Q: The target is a PemK-like, MazF-like toxin of a type II toxin-antitoxin system from Haloferacales.

Target sequence: MLLEQGAIIWAVDPFKDNGEGRPWLVIGNSEAPFHGEQYICLALTSKTYHDEALPLREDDYDDAPLSMQSHIMPWSVATIERKDIERYVTAVGRHPLEKALERLGRYIDIDD

Starting nanobody, numbered sequentially along the chain: EVQLVESGGGLVQAGGSLRLSCVASGIDVELRILAWYRQPPGNERDWVATIMHRKLEYADSVKGRFTVSRDNAKNTLYLQMNSLEPEDTATYYCWDFSKDIWGQGTLVTVSS

Predicted structure:
């Protein structure tokens, strides 16, 4: 059983020392090594300090919207292990996923 | 510690119905990714259905006949099986995706 691309999950934040969870958007596809045991993800935030964050609108969700206004942080990449996934939350459609991947691609392109 | 205990299996005639229960402890079934699998005699374990919060998925072979539900107050996952066929004969297991923990199973036998 595999989580599909576009799923929003609640999982431990590997950048926090206290083991607290946060929401993550699954962006990794089935060709990634260890797919299913590990998932390439972008963090979500309810804060609006970042001009580069992508707001999620009600119609961006394929399932129920998140209760708080949320944004994708396309620079906040992590590999999340299956064992650290606490729960499934919801999912987004193709459009917000495409926008997030395009934005991430801009950040990891080769410098001039 | 996560534990899953299935019950409700038994002998039933083809065309009959049966409800299986999976009582969970150490987790909260409300938001967990949980699934039903079955192992027919002498065969490998087959996926039956998954519940991810409000999202339900079913194997094609059971779609329209089986329904997954839960009772959060009893911390219990259910599998309602209708229009049972001899091919549904198997040991049925519930499974927690993140912890990769199985119950001990409950045997369902469908006679012709």
């Amino acid at each position: 059983m595999l989580l599909e691309q576009g799923a929003i999950i609640w999982a431990v934040d590997p950048f926090k020392d206290n083991g607290e969870g946060r929401p993550w958007l699954v962006i990794g596809n089935s060709e990634a090594p260890f797919h299913g045991e590990q998932y390439i993800c972008l963090a979500l935030t309810s804060k609006t300090y970042h001009d580069e964050a992508l707001p999620l609108r009600e119609d961006d969700y394929d399932d129920a919207p998140l209760s708080m206004q949320s944004h994708i942080m396309p620079w906040s990449v992590a590999t999340i292990e299956r064992k650290d996934i606490e729960r499934y939350v919801t999912a987004v459609g193709r459009h917000p996923l495409e926008k997030a991947l395009e934005r991430l691609g801009r950040y990891i392109d080769i410098d001039d | 510690e996560v534990q899953l205990v299935e019950s409700g299996g038994g002998l039933v005639q083809a065309g009959g119905s049966l409800r299986l229960s999976c009582v969970a402890s150490g987790i909260d079934v409300e938001l967990r990714i949980l699934a039903w699998y079955r192992q027919p005699p002498g065969n490998e374990r087959d996926w039956v259905a998954t519940i991810m919060h409000r999202k339900l998925e079913y194997a094609d072979s059971v779609k329209g006949r089986f329904t997954v539900s839960r009772d959060n107050a009893k911390n219990t996952l259910y599998l309602q099986m209708n229009s049972l066929e001899p091919e549904d004969t198997a040991t049925y297991y519930c499974w927690d995706f993140s912890k990769d923990i199985w119950g001990q199973g409950t045997l369902v036998t469908v006679s012709s």

All structures and effects here are computed, with designs compared by their predicted interfaces, and nothing is measured.

What does T50D/S98T do?

A: It scores below the starting design, which remains the baseline. Binder Thr50 in CDR2 packs against target Met1, and Ser98 in CDR3 hydrogen-bonds to the backbone of target Ile85. The mutant has no reliable pose, but a charge beside methionine or an extra methyl near that backbone may fit poorly.

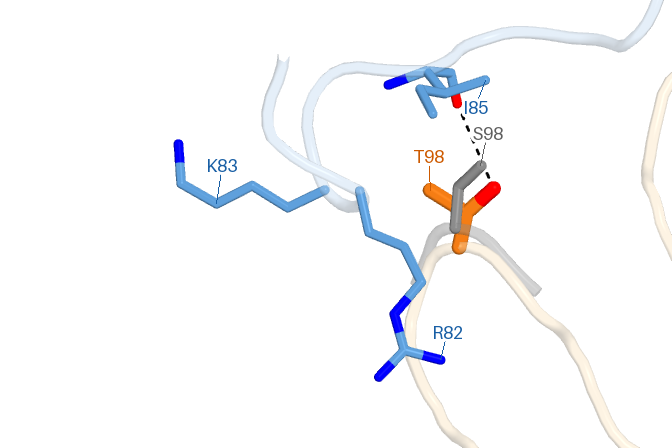
S98T beside target Arg82, Lys83 and Ile85, with the old side chain gray, the new one orange and target residues blue. These views use one predicted model apiece and draw its polar contacts as dashes; only those that persist from model to model count as bonds in the text.

Q: How about L31V/F97W?

A: Predicted binding is improved, and this becomes the baseline. In CDR1, Val31 packs against target Arg87 as leucine does. In CDR3, Trp97 keeps phenylalanine's packing with target Met1, Leu3, Tyr39 and Arg82, and its main-chain hydrogen bond to Arg82. The larger indole also reaches target Ile85 and hydrogen-bonds to the Met1 backbone, which plausibly explains the gain, although neither mutation is tested alone.

Nearby, binder Arg32 and Ser98 gain hydrogen bonds to the target backbone. Binder Glu57 no longer sits close to the like-charged target Glu4, while binder Asp100 loses its salt bridge to Arg82.

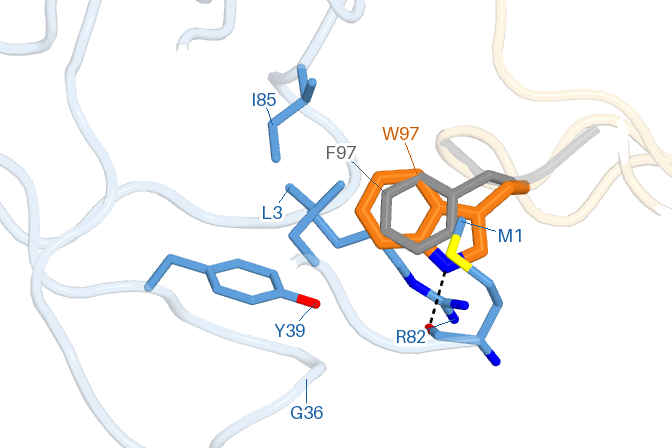
F97W among target Met1, Leu3, Tyr39, Arg82 and Ile85.

Q: What happens with W97V/S98G?

A: The predicted effect is strongly negative, and the placement becomes uncertain. Valine probably cannot fill Trp97's space, and glycine lacks the hydroxyl that links Ser98 to the backbone of target Arg82, Lys83 and Ile85.

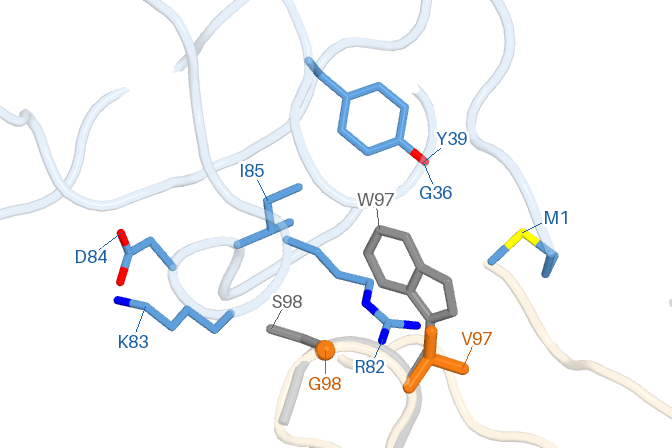
W97V/S98G laid onto the baseline pose near target Met1, Tyr39, Arg82 and Ile85.

Q: And R32L/W95Y?

A: This design scores far below the baseline, with no dependable pose. Binder Arg32 hydrogen-bonds to the backbone of target Ile85 and Glu86, which a leucine side chain cannot do. Trp95 in CDR3 only grazes target Arg82, so its part is unclear.

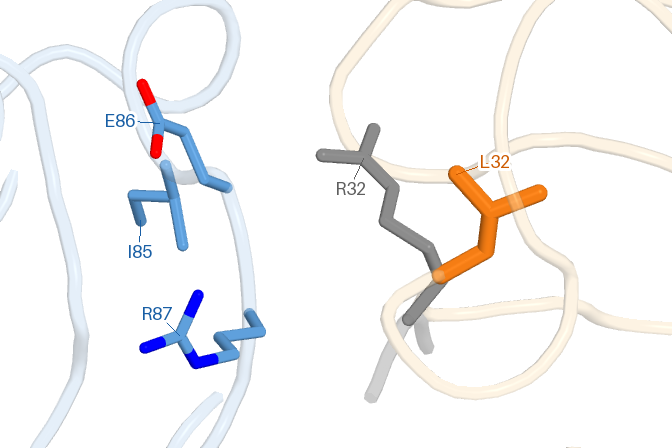
R32L beside target Ile85, Glu86 and Arg87.

Q: What about T50S/S98R/D100T?

A: Predicted binding is sharply reduced. Binder Thr50 and Asp100 have only marginal contact with target Met1 and Arg82, respectively. That casts suspicion on Arg98, a long, positive side chain next to target Arg82 and Lys83, but no clear pose confirms this.

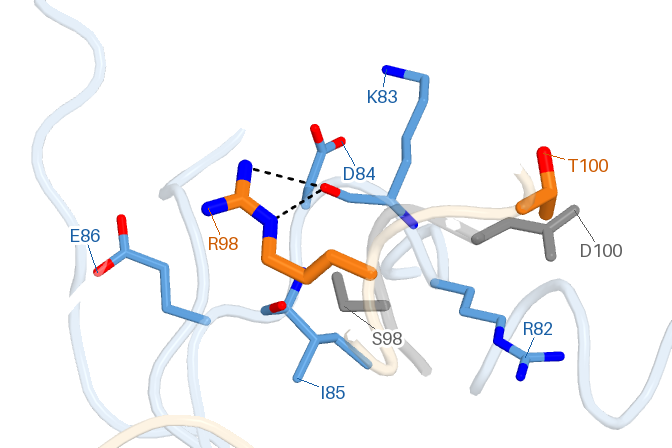
S98R/D100T near target Arg82, Lys83 and Ile85.

Q: How does M52V/S98K fare?

A: It scores far below the baseline and finds no settled position. Met52 in CDR2 lies against target Met1 and Tyr88, which valine may be too short to reach. Lysine again brings length and positive charge to serine's small site.

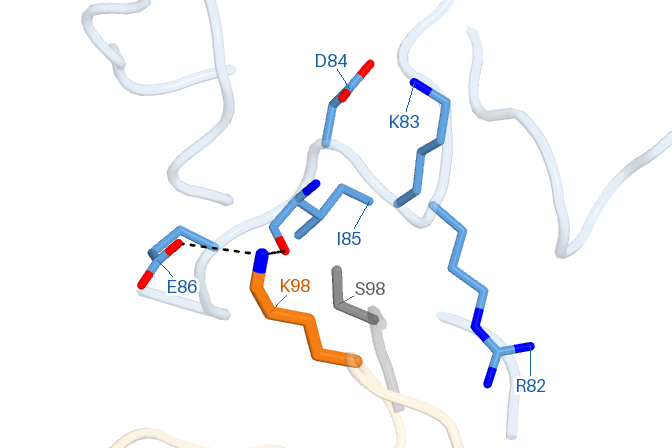
S98K near target Arg82, Lys83 and Ile85.

Q: What is the effect of M52A/K99G?

A: The predicted effect is negative. Alanine removes most of the side chain touching target Met1 and Tyr88, and glycine removes the CDR3 lysine that hydrogen-bonds to the backbone of target Lys83. Either loss could matter, and the new pose is uncertain.

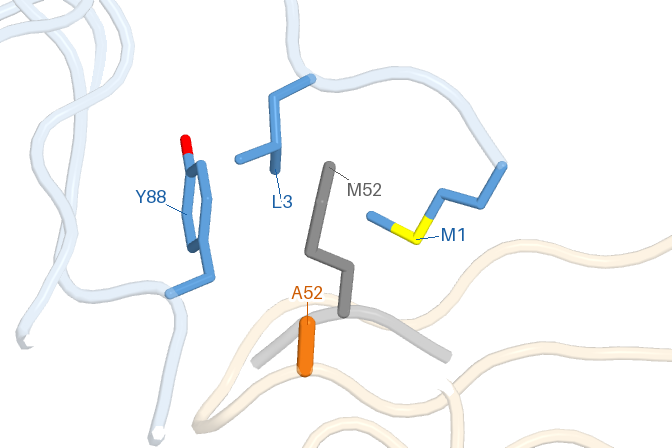
M52A beside target Met1, Leu3 and Tyr88.

Q: And V31L/L56T/W97F?

A: Predicted binding is reduced, with no trustworthy pose. This restores the starting residues at 31 and 97 and changes Leu56, a CDR2 residue with no consistent target contact. Losing the indole's reach and its bond to target Met1 is a likely cause.

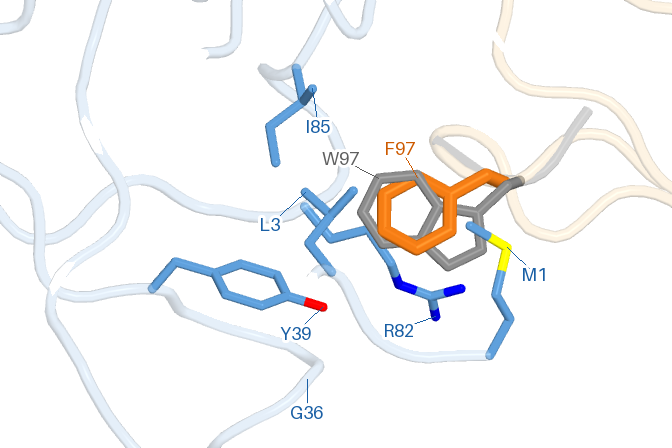
W97F among target Met1, Leu3, Tyr39, Arg82 and Ile85.

Q: What does I33F/S98L do?

A: It scores well below the baseline. Ile33 in CDR1 fits against target Met1 and Tyr88, where a rigid ring may be too bulky. Leucine at 98 adds size and removes the hydroxyl. Without a firm pose, crowding is only an inference.

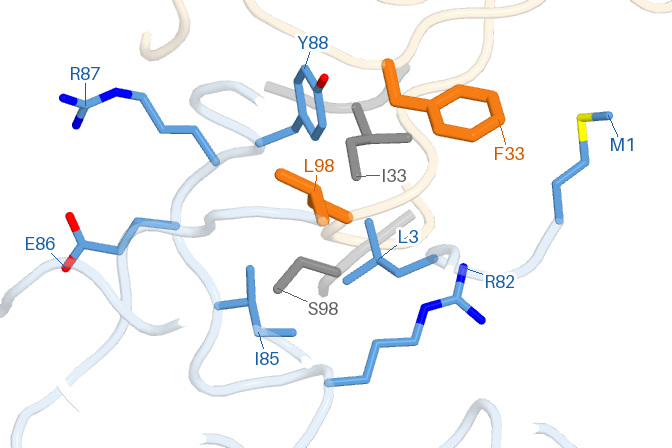
I33F/S98L near target Met1, Arg82, Ile85 and Tyr88.

Q: How about R32P/D100E?

A: The predicted effect is strongly negative, and no convincing complex emerges. Proline gives up Arg32's bonds to target Ile85 and Glu86 and could distort CDR1. Glutamate keeps the charge at a position that just brushes target Arg82, so it seems the milder change.

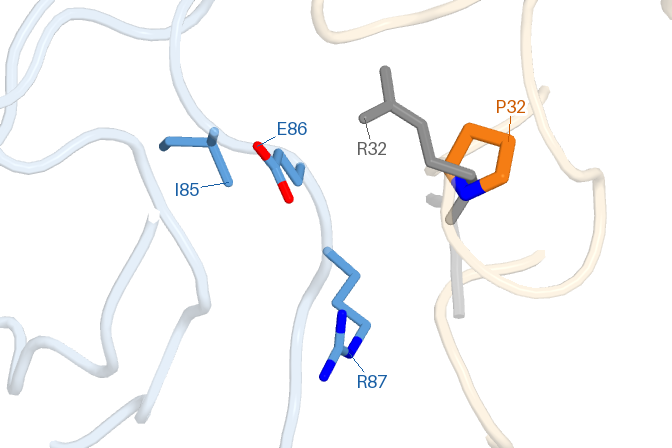
R32P beside target Ile85, Glu86 and Arg87.

Q: What happens with H53G/S98A?

A: This design scores above the baseline and replaces it. His53 in CDR2 packs against target Tyr88, whereas glycine hardly meets it. Ala98 gives up serine's hydrogen bonds and rests only lightly on target Arg82, Lys83 and Ile85. Binder Arg54 gains packing with target Ala64.

These contacts do not readily explain the gain, though glycine may let CDR2 relax. Ser98's hydroxyl is evidently dispensable here, so small size may matter more.

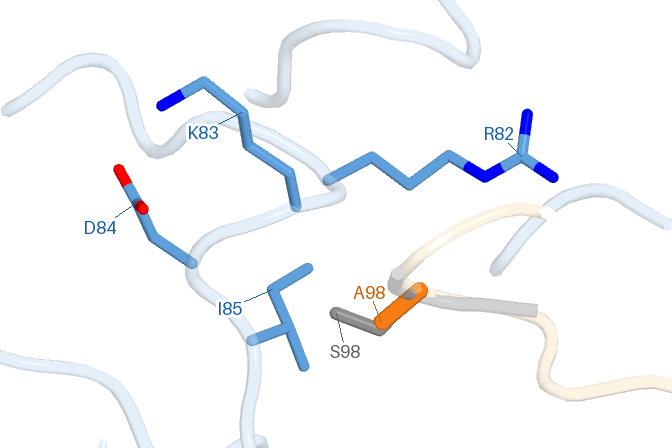
S98A beside target Arg82, Lys83 and Ile85.

Q: And V31D/W97L?

A: Predicted binding is greatly reduced, and the pose is unresolved. Aspartate might pair with target Arg87, but it weakens the nonpolar surface that Val31 offers. Leucine lacks Trp97's broad ring and its side-chain hydrogen bond to target Met1.

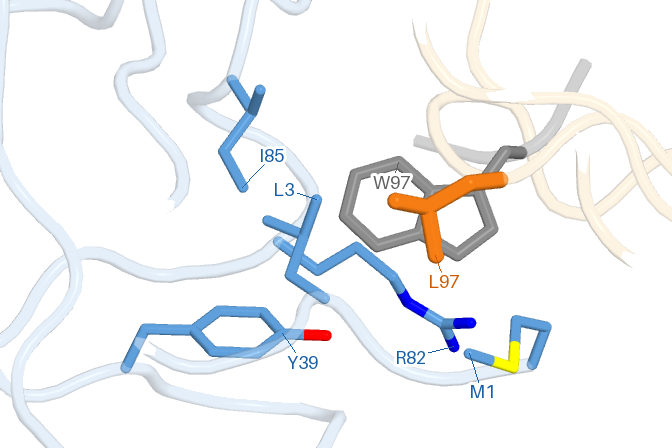
W97L among target Met1, Leu3, Tyr39, Arg82 and Ile85.

Q: What about K55H/A98D/D100Q?

A: It scores far below the baseline, without a reliable placement. Lys55 in CDR2 only skims target Asp63, as binder Asp100 does target Arg82. Asp98 may be the costlier change, pushing a larger, charged group toward the target backbone.

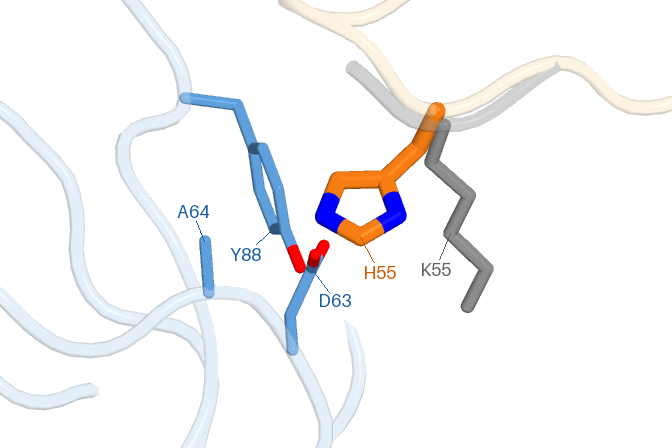
K55H laid onto the baseline pose near target Asp63, Ala64 and Tyr88.

Q: How does R32K/M52Y fare?

A: Predicted binding is essentially unchanged, so the baseline stays. Lys32 loses arginine's hydrogen bond to target Ile85 and only brushes Ile85 and Glu86. Tyr52 packs against both target Met1 and Tyr88, whereas Met52 in this baseline packs only against Tyr88. Binder Arg54 also loses its packing with target Ala64. Gains and losses may cancel.

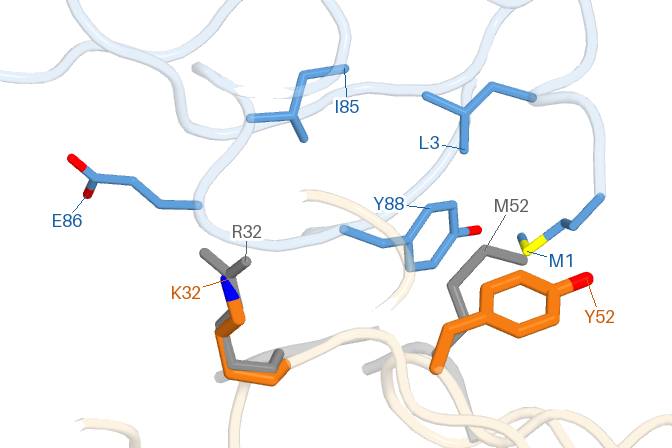
R32K/M52Y near target Met1, Ile85, Glu86 and Tyr88.

Q: What does V31L/G53N/W97F do?

A: The predicted effect is strongly negative, with no well-defined pose. Leucine returns to the position facing target Arg87, phenylalanine again removes the indole's bond to target Met1, and asparagine adds a side chain near target Tyr88. Their contributions cannot be separated.

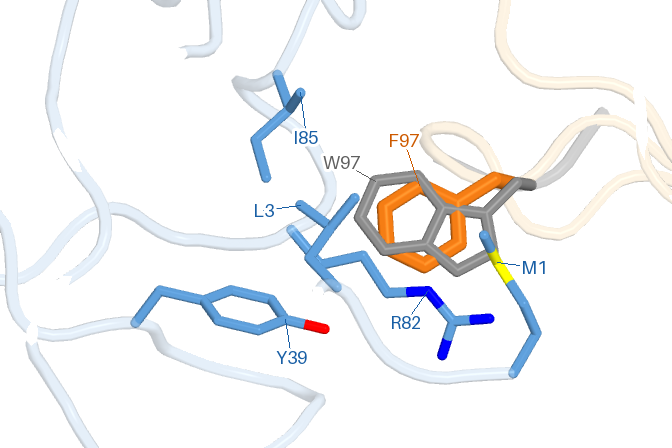
W97F beside target Met1, Leu3, Tyr39, Arg82 and Ile85.

Q: And R32M/M52L/G53D?

A: It scores far below the baseline. Met32 cannot reproduce arginine's bond to target Ile85, branched Leu52 may sit poorly on target Tyr88, and Asp53 puts a charge near that ring. The pose is too uncertain to tell which matters.

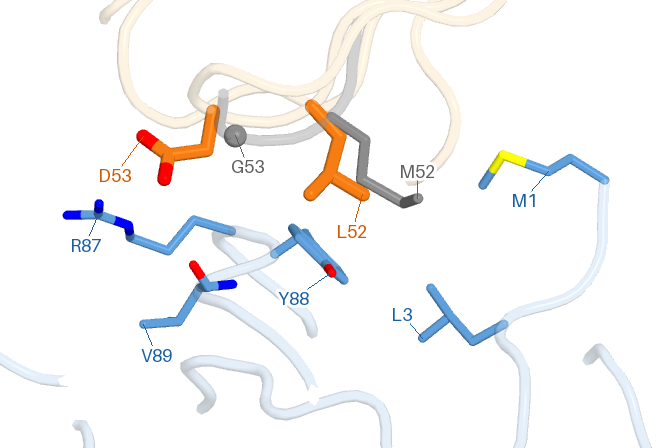
M52L/G53D laid onto the baseline pose near target Met1, Leu3 and Tyr88.

Q: How about R32Y/M52R?

A: Predicted binding is sharply reduced, and the nanobody has no clear placement. Tyrosine replaces a flexible, positive side chain beside target Ile85 and Glu86. Arginine brings charge to the contact with target Tyr88, which methionine or tyrosine appears to suit better.

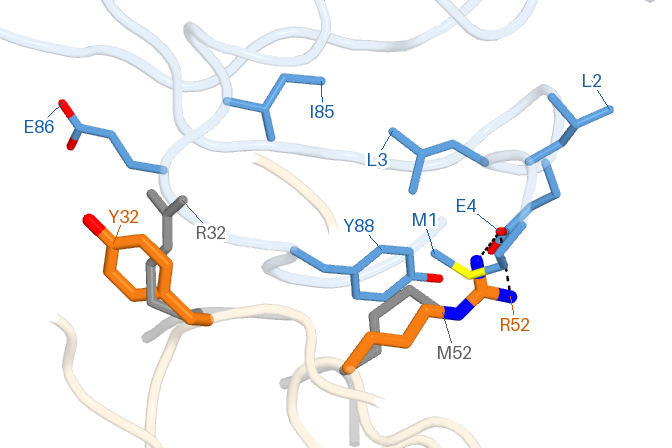
R32Y/M52R near target Met1, Ile85, Glu86 and Tyr88.

Q: What happens with I33L/G53E?

A: The predicted effect is strongly negative, again with an uncertain pose. Leucine shifts the branch point of the side chain touching target Met1 and Tyr88. Glutamate, like asparagine and aspartate, may restrict CDR2 where glycine leaves it free.

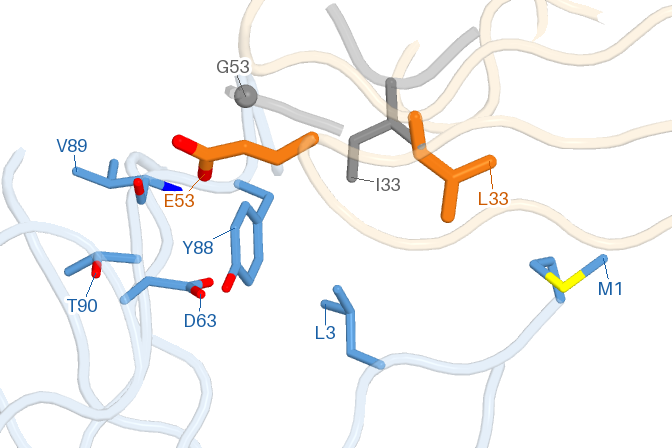
I33L/G53E near target Met1, Asp63 and Tyr88.

Q: What about V31Q/R54Y/K99L?

A: This design scores far above the baseline and takes its place. Gln31 still packs against target Arg87, and its backbone now hydrogen-bonds to that of Tyr88 in the same target strand. Leu99 trades lysine's hydrogen bond for packing against helical target Lys83, and removes a positive charge beside it. Tyr54 has no lasting target contact, giving up arginine's packing with Ala64, and binder Arg32 loses its bond to target Ile85.

The backbone pairing and new packing plausibly drive the gain, but no single mutation can be credited.

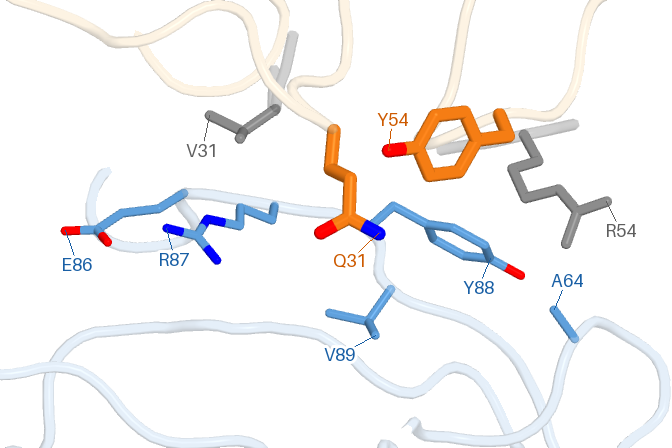
V31Q/R54Y near target Ala64, Arg87 and Tyr88.

Q: Which design is best overall?

A: That one, with L31Q/H53G/R54Y/F97W/S98A/K99L relative to the start. It scores far above the starting design and has a confidently predicted interface.

Final sequence: EVQLVESGGGLVQAGGSLRLSCVASGIDVEQRILAWYRQPPGNERDWVATIMGYKLEYADSVKGRFTVSRDNAKNTLYLQMNSLEPEDTATYYCWDWALDIWGQGTLVTVSS

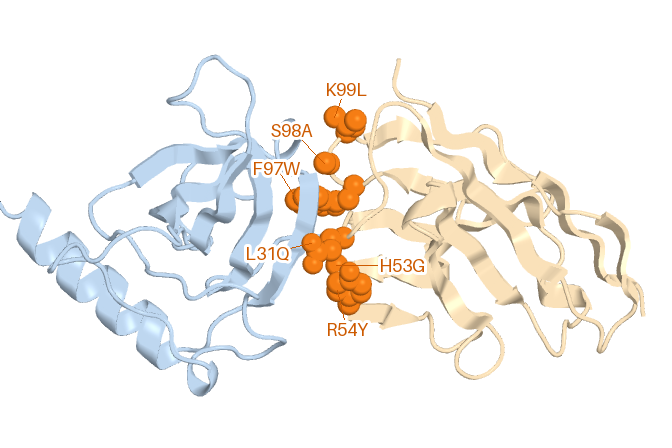
The final complex, with the target pale blue, the binder pale orange and side chains that differ from the start as orange spheres.

Q: What does this target want from a binder?

A: The predictions favor tryptophan at binder position 97, packing against target Met1, Leu3, Tyr39, Arg82 and Ile85 and hydrogen-bonding to Met1 and Arg82. Ile33 and Met52 cover target Met1 and Tyr88, with tyrosine apparently tolerated at 52. Gln31 lies along target Arg87 and pairs its backbone with Tyr88, while Leu99 provides a nonpolar surface for target Lys83.

They also favor glycine at 53, alanine at 98, and arginine or lysine at 32. They disfavor smaller residues at 97, bulk or charge at 98, acidic residues at 53, short or charged side chains at 52, and replacing Ile33 with leucine or phenylalanine. Because every design combines mutations, these preferences are inferences.